Q: The target is an FeS cluster biogenesis domain-containing protein from Bacillales.

Target sequence: MKITDEAKQLLSNFLNEKGAGGIRLSSVAGCCGPQYNVSVDDPTESDTVQTINGIKVAIDSQIEGTEDITLDIEENQNGANLILTGGSNCC

Starting antibody Fv, numbered sequentially along each chain: VH: QVQLVQSGAEVKKPGASVKVSCKAFGYTFTSRRIHWVRQAPGQGLEWVGWINPNSGDTNYAQKFQGRVTMTRDTSISTAYMELSRLRSDDTAVYYCARQQTKLYEMGIWGQGTMVTVSS VL: DIQMTQSPSSVSASVGDRVTIACRASESIRYSLNWYQQRPGKAPQLLIYAALFRFSGVPSRFSGSGSGTDFTLTINSLQPEDFATYYCQQDYDQPFTFGGGTKLEIK

Here is the predicted structure of the unmutated complex.
């Protein structure tokens, strides 16, 4: 998993304002493989906690393909939103 | 599976009280706050307040202070909202909702309880 | 009390369209904004919390953005099940107030 500098900046501002320690990466089954989700949850006992571009990330040890995904931003009229790229998109 | 199941519809006269129940399933009842939110017919959502089922502590919107009481019975995993001195503009669907994290987002909702106040 | 103003109050769109819904707080709420979807006759469902994060099980076509006073919910590639009413809600300071709602209708 990669986190762009733009996503890092947005996440750092958010985590600092909320007093949160990091983010969690999880997945649910999808028609074309796992669909990934980023949340502000505490790590579970089965998570692997890593620091990626200065952000603490808890990754569920049972999910696969996380090396291929990137946490990035997408600009809109009122600022930037978080997006995940590099996953499956057939559905 | 986590769910909240509410008591059935109520019809009340002005000046009466109503007590709505919200039974929790599939999680530790005392671990998360329960919020109450109402929706008048054809209208938007209005936050009433919350209860911490562990401590019994409550917080109510000022509009409802003095008329609302939120309680719980931890032995049966049930939260209650009682609204007194009912008037016609209290007619609404009343929802209970569980707070998901230490942030106050409401992730799990009951099915709603219609309370009708009419003369 | 913090007032939450949604715009538009209603929008007509077609399946496959991209829709944006705006929410403005009367004072800064930082990132303390949630988005809910309510289908007719159903309880509300959480979509986005803390302005930016999808709730578990929410499709990736839903995204949230903003901080401070101005926030946006974006729905990419509308699906038939997305025709519903959408509410923003602040959880920065009590009472936790909702926006007036935005009804998304089929065109």
């Amino acid at each position: 998993m990669k986190i762009t500098d733009e996503a890092k900046q947005l996440l750092s501002n958010f985590l600092n304002e909320k007093g949160a320690g990091g983010i969690r990466l999880s997945s649910v089954a999808g028609c074309c493989g796992p669909q990934y989700n980023v949340s502000v949850d505490d790590p579970t006992e089965s998570d692997t906690v890593q620091t990626i571009n200065g952000i603490k990330v808890a990754i569920d040890s049972q999910i696969e393909g996380t090396e291929d995904i990137t946490l990035d931003i997408e600009e809109n009229q009122n600022g930037a939103n978080l997006i995940l790229t590099g996953g499956s998109n057939c559905c | 599976q986590v769910q909240l199941v509410q008591s059935g519809a109520e019809v009340k006269k002005p000046g009466a009280s109503v007590k709505v129940s919200c039974k929790a399933f599939g999680y530790t009842f005392t671990s998360r706050r329960i919020h109450w939110v109402r929706q008048a017919p054809g209208q938007g959502l209005e936050w009433v307040g919350w209860i911490n089922p562990n401590s019994g502590d409550t917080n109510y919107a000022q509009k409802f202070q003095g008329r609302v009481t939120m309680t719980r019975d931890t032995s049966i995993s049930t939260a209650y909202m009682e609204l007194s001195r009912l008037r016609s503009d209290d007619t609404a669907v009343y929802y209970c909702a569980r707070q998901q994290t230490k942030l106050y987002e409401m992730g799990i909702w009951g099915q709603g309880t219609m309370v009708t106040v009419s003369s | 009390d913090i007032q939450m103003t949604q715009s538009p109050s209603s929008v007509s769109a077609s399946v496959g369209d991209r829709v944006t819904i705006a929410c403005r707080a009367s004072e800064s709420i930082r990132y303390s904004l949630n988005w809910y979807q309510q289908r007719p006759g159903k309880a509300p469902q959480l979509l986005i919390y803390a302005a930016l994060f999808r709730f578990s099980g929410v499709p990736s076509r839903f995204s949230g953005s903003g901080s401070g006073t101005d926030f946006t919910l974006t729905i990419n590639s509308l699906q038939p099940e997305d025709f519903a009413t959408y509410y923003c809600q602040q959880d920065y300071d009590q009472p936790f107030t909702f926006g007036g709602g935005t009804k998304l209708e089929i065109k």

A: Every structure and binding effect discussed here is a computed prediction, not a measurement.

Q: What does VL F53Y+R54Y do?

A: The pair is computed to be unfavorable, so the starting design remains the incumbent. In CDR-L2, it adds a hydroxyl to one aromatic ring and replaces a positive side chain with another ring. Neither design can be placed reliably on the target, so contacts cannot explain the loss.

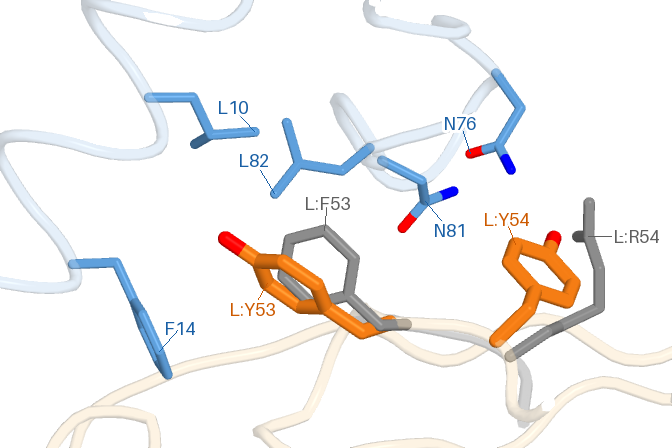
VL F53Y+R54Y near target L10, F14, N76, N81 and L82, with the old binder laid onto the new pose, old side chains gray, new ones orange and target residues blue. In every panel, a dashed line is a polar contact in that particular model; only those that persist from model to model count as bonds in the text.

Q: What about VL I29V, in CDR-L1?

A: It comes out neutral and is not kept. Valine is one carbon smaller than isoleucine but similarly branched and hydrophobic. The binding pose is uncertain with either.

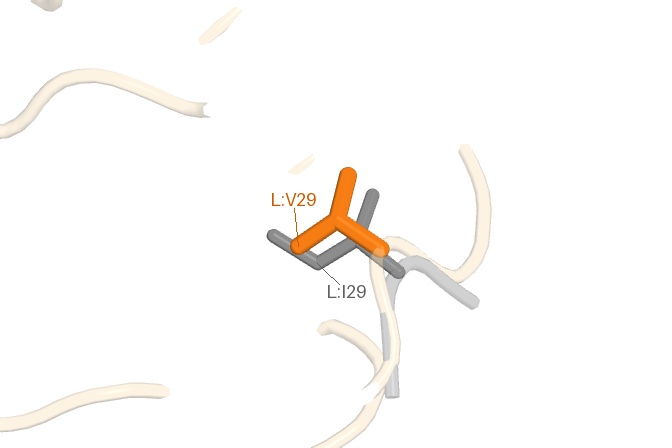
VL I29V, with no target residue close enough to be drawn.

Q: And VL D93N?

A: The computed effect is again neutral, and the incumbent stands. This removes a negative charge from CDR-L3 while roughly preserving shape, and still no dependable pose emerges.

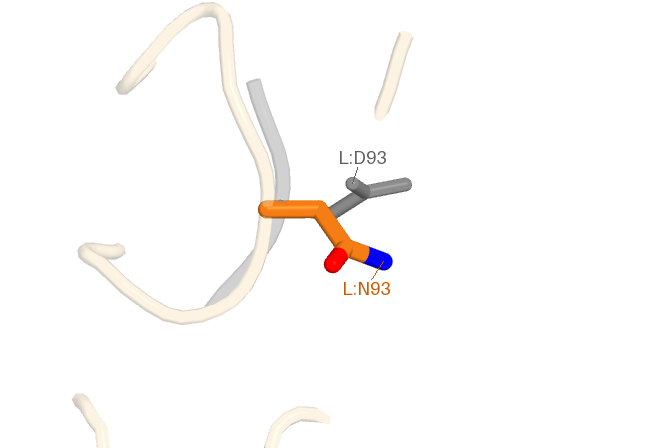
VL D93N, with no target residue within drawing distance.

Q: How does VL F53P fare?

A: This mutant is computed to be unfavorable and is dropped. Proline removes the aromatic ring and constrains the CDR-L2 backbone. Either could matter, but there are no trustworthy contacts to decide between them.

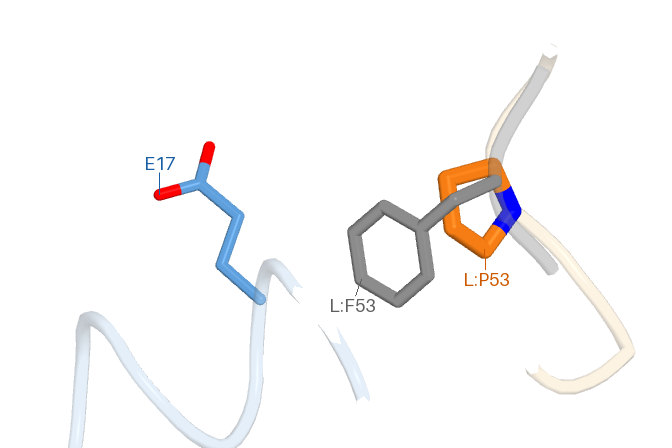
VL F53P near target E17, with the old binder laid onto the new pose.

Q: What happens with VL R30G+R54I?

A: Together they are computed to be favorable, and the mutant becomes the incumbent. A credible pose now appears, in which VL G30 in CDR-L1 grazes target E17 and VL I54 in CDR-L2 brushes target N37 and V38. Such light contacts hardly explain the gain. Removing long, positive arginines may let neighboring residues settle against the target, though neither mutation can be credited alone.

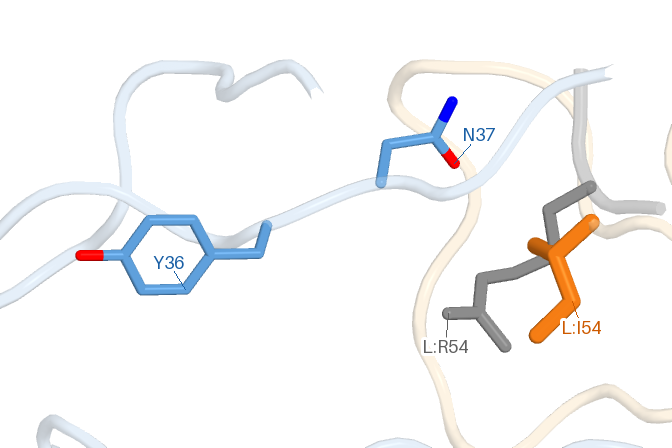
VL R54I beside target Y36 and N37.

Q: What does VL Y31F change?

A: It is computed to be neutral, so tyrosine stays. VL Y31, in CDR-L1, rests against target F14 and E17 and makes a backbone hydrogen bond with the latter. Phenylalanine lacks that bond but keeps the packing and extends it to target L10 and N13. The ring seems to matter more than its hydroxyl.

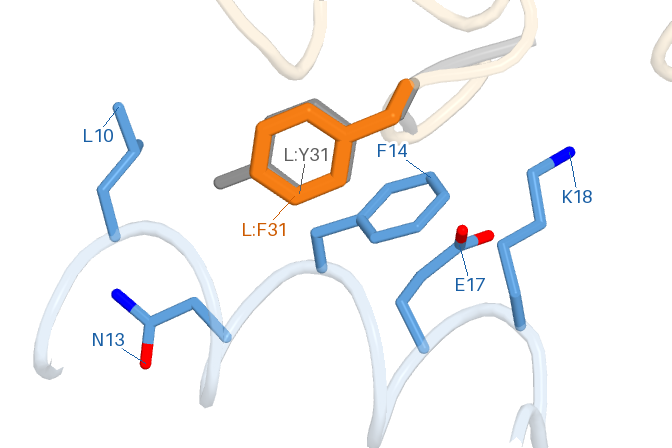
VL Y31F among target L10, N13, F14, E17 and K18.

Q: And the framework mutation VL Y49N?

A: The prediction is strongly unfavorable, and the incumbent is unchanged. VL Y49 hydrogen-bonds to the backbone of target V40, whereas the mutant has no reliable pose. Asparagine can also form hydrogen bonds, but it is probably too short to reach the same partner or fill the ring's space.

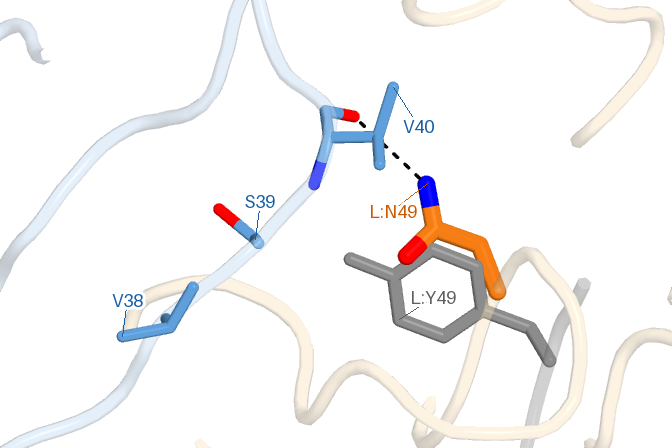
VL Y49N beside target V38, S39 and V40.

Q: How about VL G30R+L52I?

A: This combination is computed to be unfavorable and is set aside. In the incumbent, VL G30 only skims target E17, while VL L52 in CDR-L2 nestles against target L10 and L82. With both changed, the pose becomes uncertain. The restored arginine may interfere, or isoleucine's branching near the backbone may fit those leucines poorly; the effects cannot be separated.

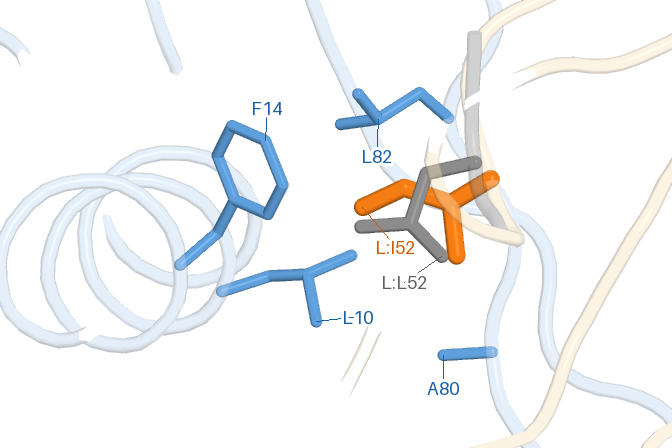
VL L52I near target L10, F14, A80 and L82.

Q: What comes of VL A50K?

A: It is computed to be strongly unfavorable, so alanine is retained. VL A50, in CDR-L2, sits against target F14, and with lysine the Fv no longer docks convincingly. A long, charged chain probably cannot fit where a methyl group meets an aromatic ring, and nearby target K18 could repel it.

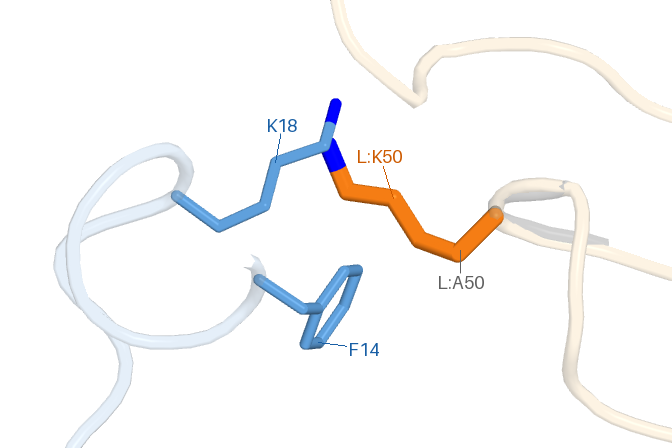
VL A50K near target F14 and K18, with the mutant laid onto the earlier design's pose.

Q: And VL Y31F+F53M?

A: The pair is strongly unfavorable in the prediction and is discarded. VL Y31 leans on target F14 and E17, while VL F53 fills a largely hydrophobic patch formed by target F14, I23, V38, S39, V40 and L82. The mutant has no dependable pose. Since VL Y31F alone is neutral on this incumbent, suspicion falls on VL F53M, alone or in combination. Flexible methionine may be a poor substitute for a broad, rigid ring.

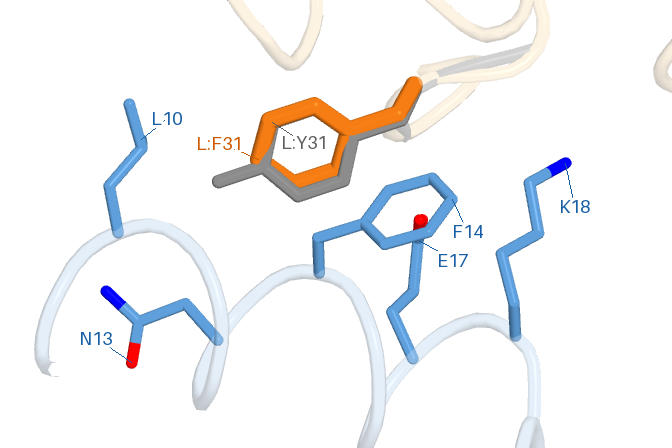
VL Y31F near target L10, N13, F14, E17 and K18, with the mutant laid onto the earlier design's pose.

Q: What does VL F55T do?

A: Its computed effect is neutral, and it is not carried forward. Both side chains at this CDR-L2 position merely brush target N37, so this ring appears dispensable. Elsewhere, VL V58 gains a backbone hydrogen bond to target Q35, without a net benefit.

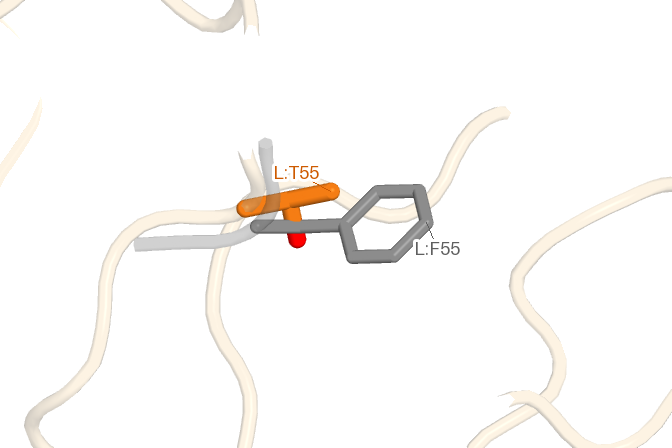
VL F55T, with no target residue near enough to be shown.

Q: How does VL S32D compare?

A: This mutation is computed to be favorable and joins the incumbent. In CDR-L1, the hydrogen bond from VL S32 to target K18 becomes a salt bridge. Aspartate is still short, and pairing its negative charge with the positive lysine likely accounts for the gain.

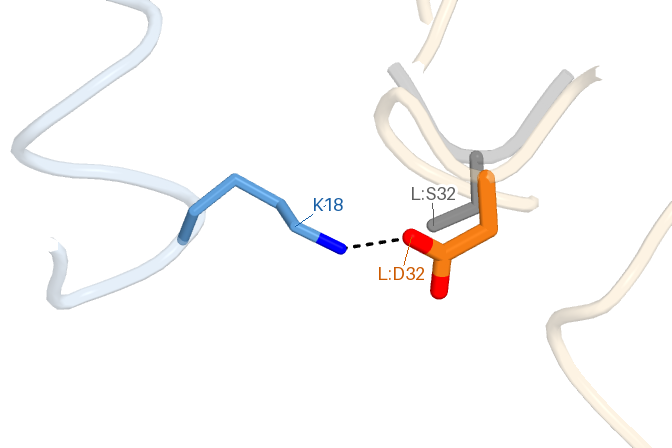
VL S32D beside target K18.

Q: What about VH P53T+S56L, with the first in VH and the second in VL?

A: The mutant comes out neutral, so neither mutation is kept. VH position 53, in CDR-H2, has no consistent target contact before or after. In CDR-L2, VL L56 packs against target V28 and N37, which serine only grazes, yet the added packing brings the pair no predicted advantage.

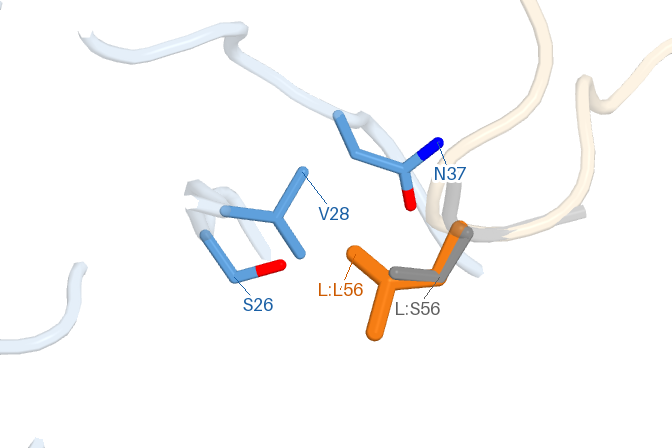
VL S56L near target S26, V28 and N37.

Q: And VH L103G?

A: It is computed to be favorable, giving a new incumbent. VH L103 in CDR-H3 makes glancing contact with target K18, and glycine makes no steady contact, so the contacts do not explain the gain. Less bulk or a more flexible loop might help neighboring residues settle.

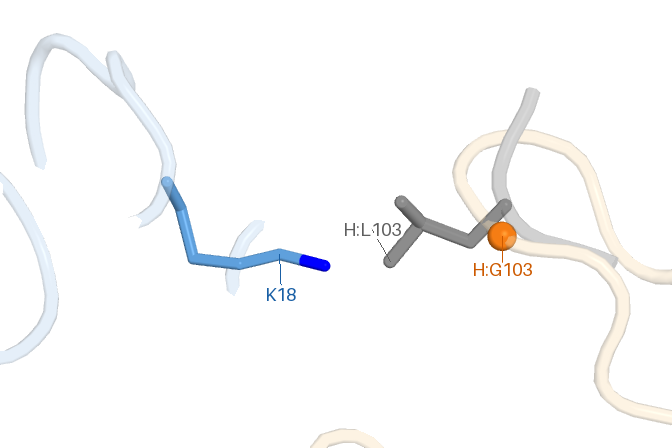
VH L103G near target K18.

Q: What is the effect of VL Y31Q?

A: The computed effect is strongly unfavorable, and the incumbent holds. Tyrosine lies against target F14 and E17, while glutamine leaves the pose unresolved. Given that phenylalanine is tolerated in an earlier design, losing the aromatic face is the likely cause.

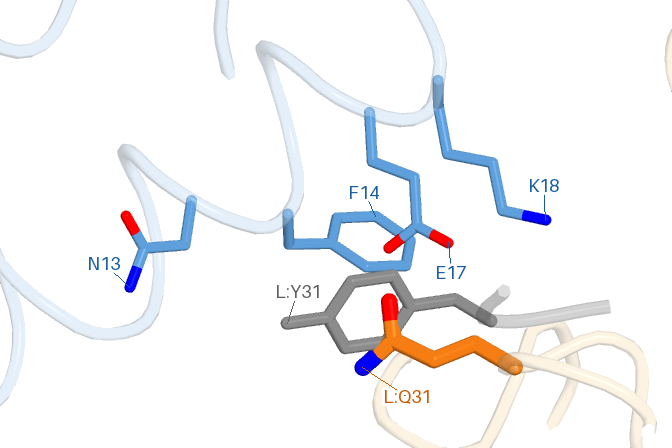
VL Y31Q beside target N13, F14, E17 and K18.

Q: And VL Y31D+I54L?

A: These are computed to be strongly unfavorable together and are not adopted. The incumbent packs VL Y31 against target F14 and E17, with VL I54 lightly touching target N37 and V38; the mutant cannot be placed with confidence. Aspartate removes the ring and may repel target E17. That fits the other VL position 31 mutants, although VL I54L could contribute.

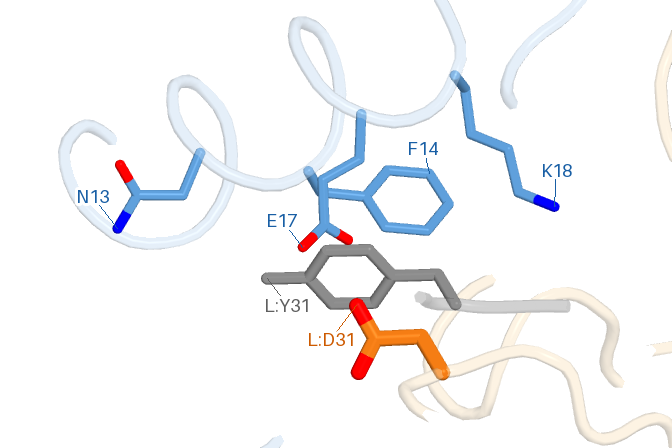
VL Y31D beside target N13, F14, E17 and K18.

Q: Which design is best overall?

A: The incumbent carrying VL R30G+S32D+R54I and VH L103G. It is computed to be far more favorable than the start, with moderate confidence in its modelled interface.

Final sequence: VH: QVQLVQSGAEVKKPGASVKVSCKAFGYTFTSRRIHWVRQAPGQGLEWVGWINPNSGDTNYAQKFQGRVTMTRDTSISTAYMELSRLRSDDTAVYYCARQQTKGYEMGIWGQGTMVTVSS VL: DIQMTQSPSSVSASVGDRVTIACRASESIGYDLNWYQQRPGKAPQLLIYAALFIFSGVPSRFSGSGSGTDFTLTINSLQPEDFATYYCQQDYDQPFTFGGGTKLEIK

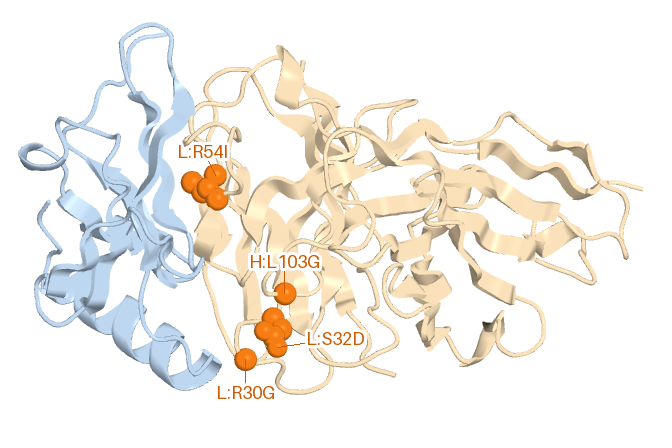
The whole final complex, with the target pale blue, the binder pale orange and side chains that differ from the start as orange spheres.

Q: What does this target want from a binder?

A: The predictions favor hydrophobic packing around target F14: an aromatic ring at VL 31, a small alanine at VL 50 and phenylalanine at VL 53, with VL L52 also reaching target L10. Complementary charges accompany this core, pairing VL D32 with target K18 and VH K102 with target D42. Framework residues VL S63, S65 and T72 rest against target N81, A80 and N78, respectively, although no mutant tests them or VH K102.

The predictions also favor tyrosine at VL 49, glycine at VH 103, and glycine and isoleucine together in place of the arginines at VL 30 and 54. They argue against a long, charged side chain at VL 50 and against giving up the rings at VL 31, 49 or 53.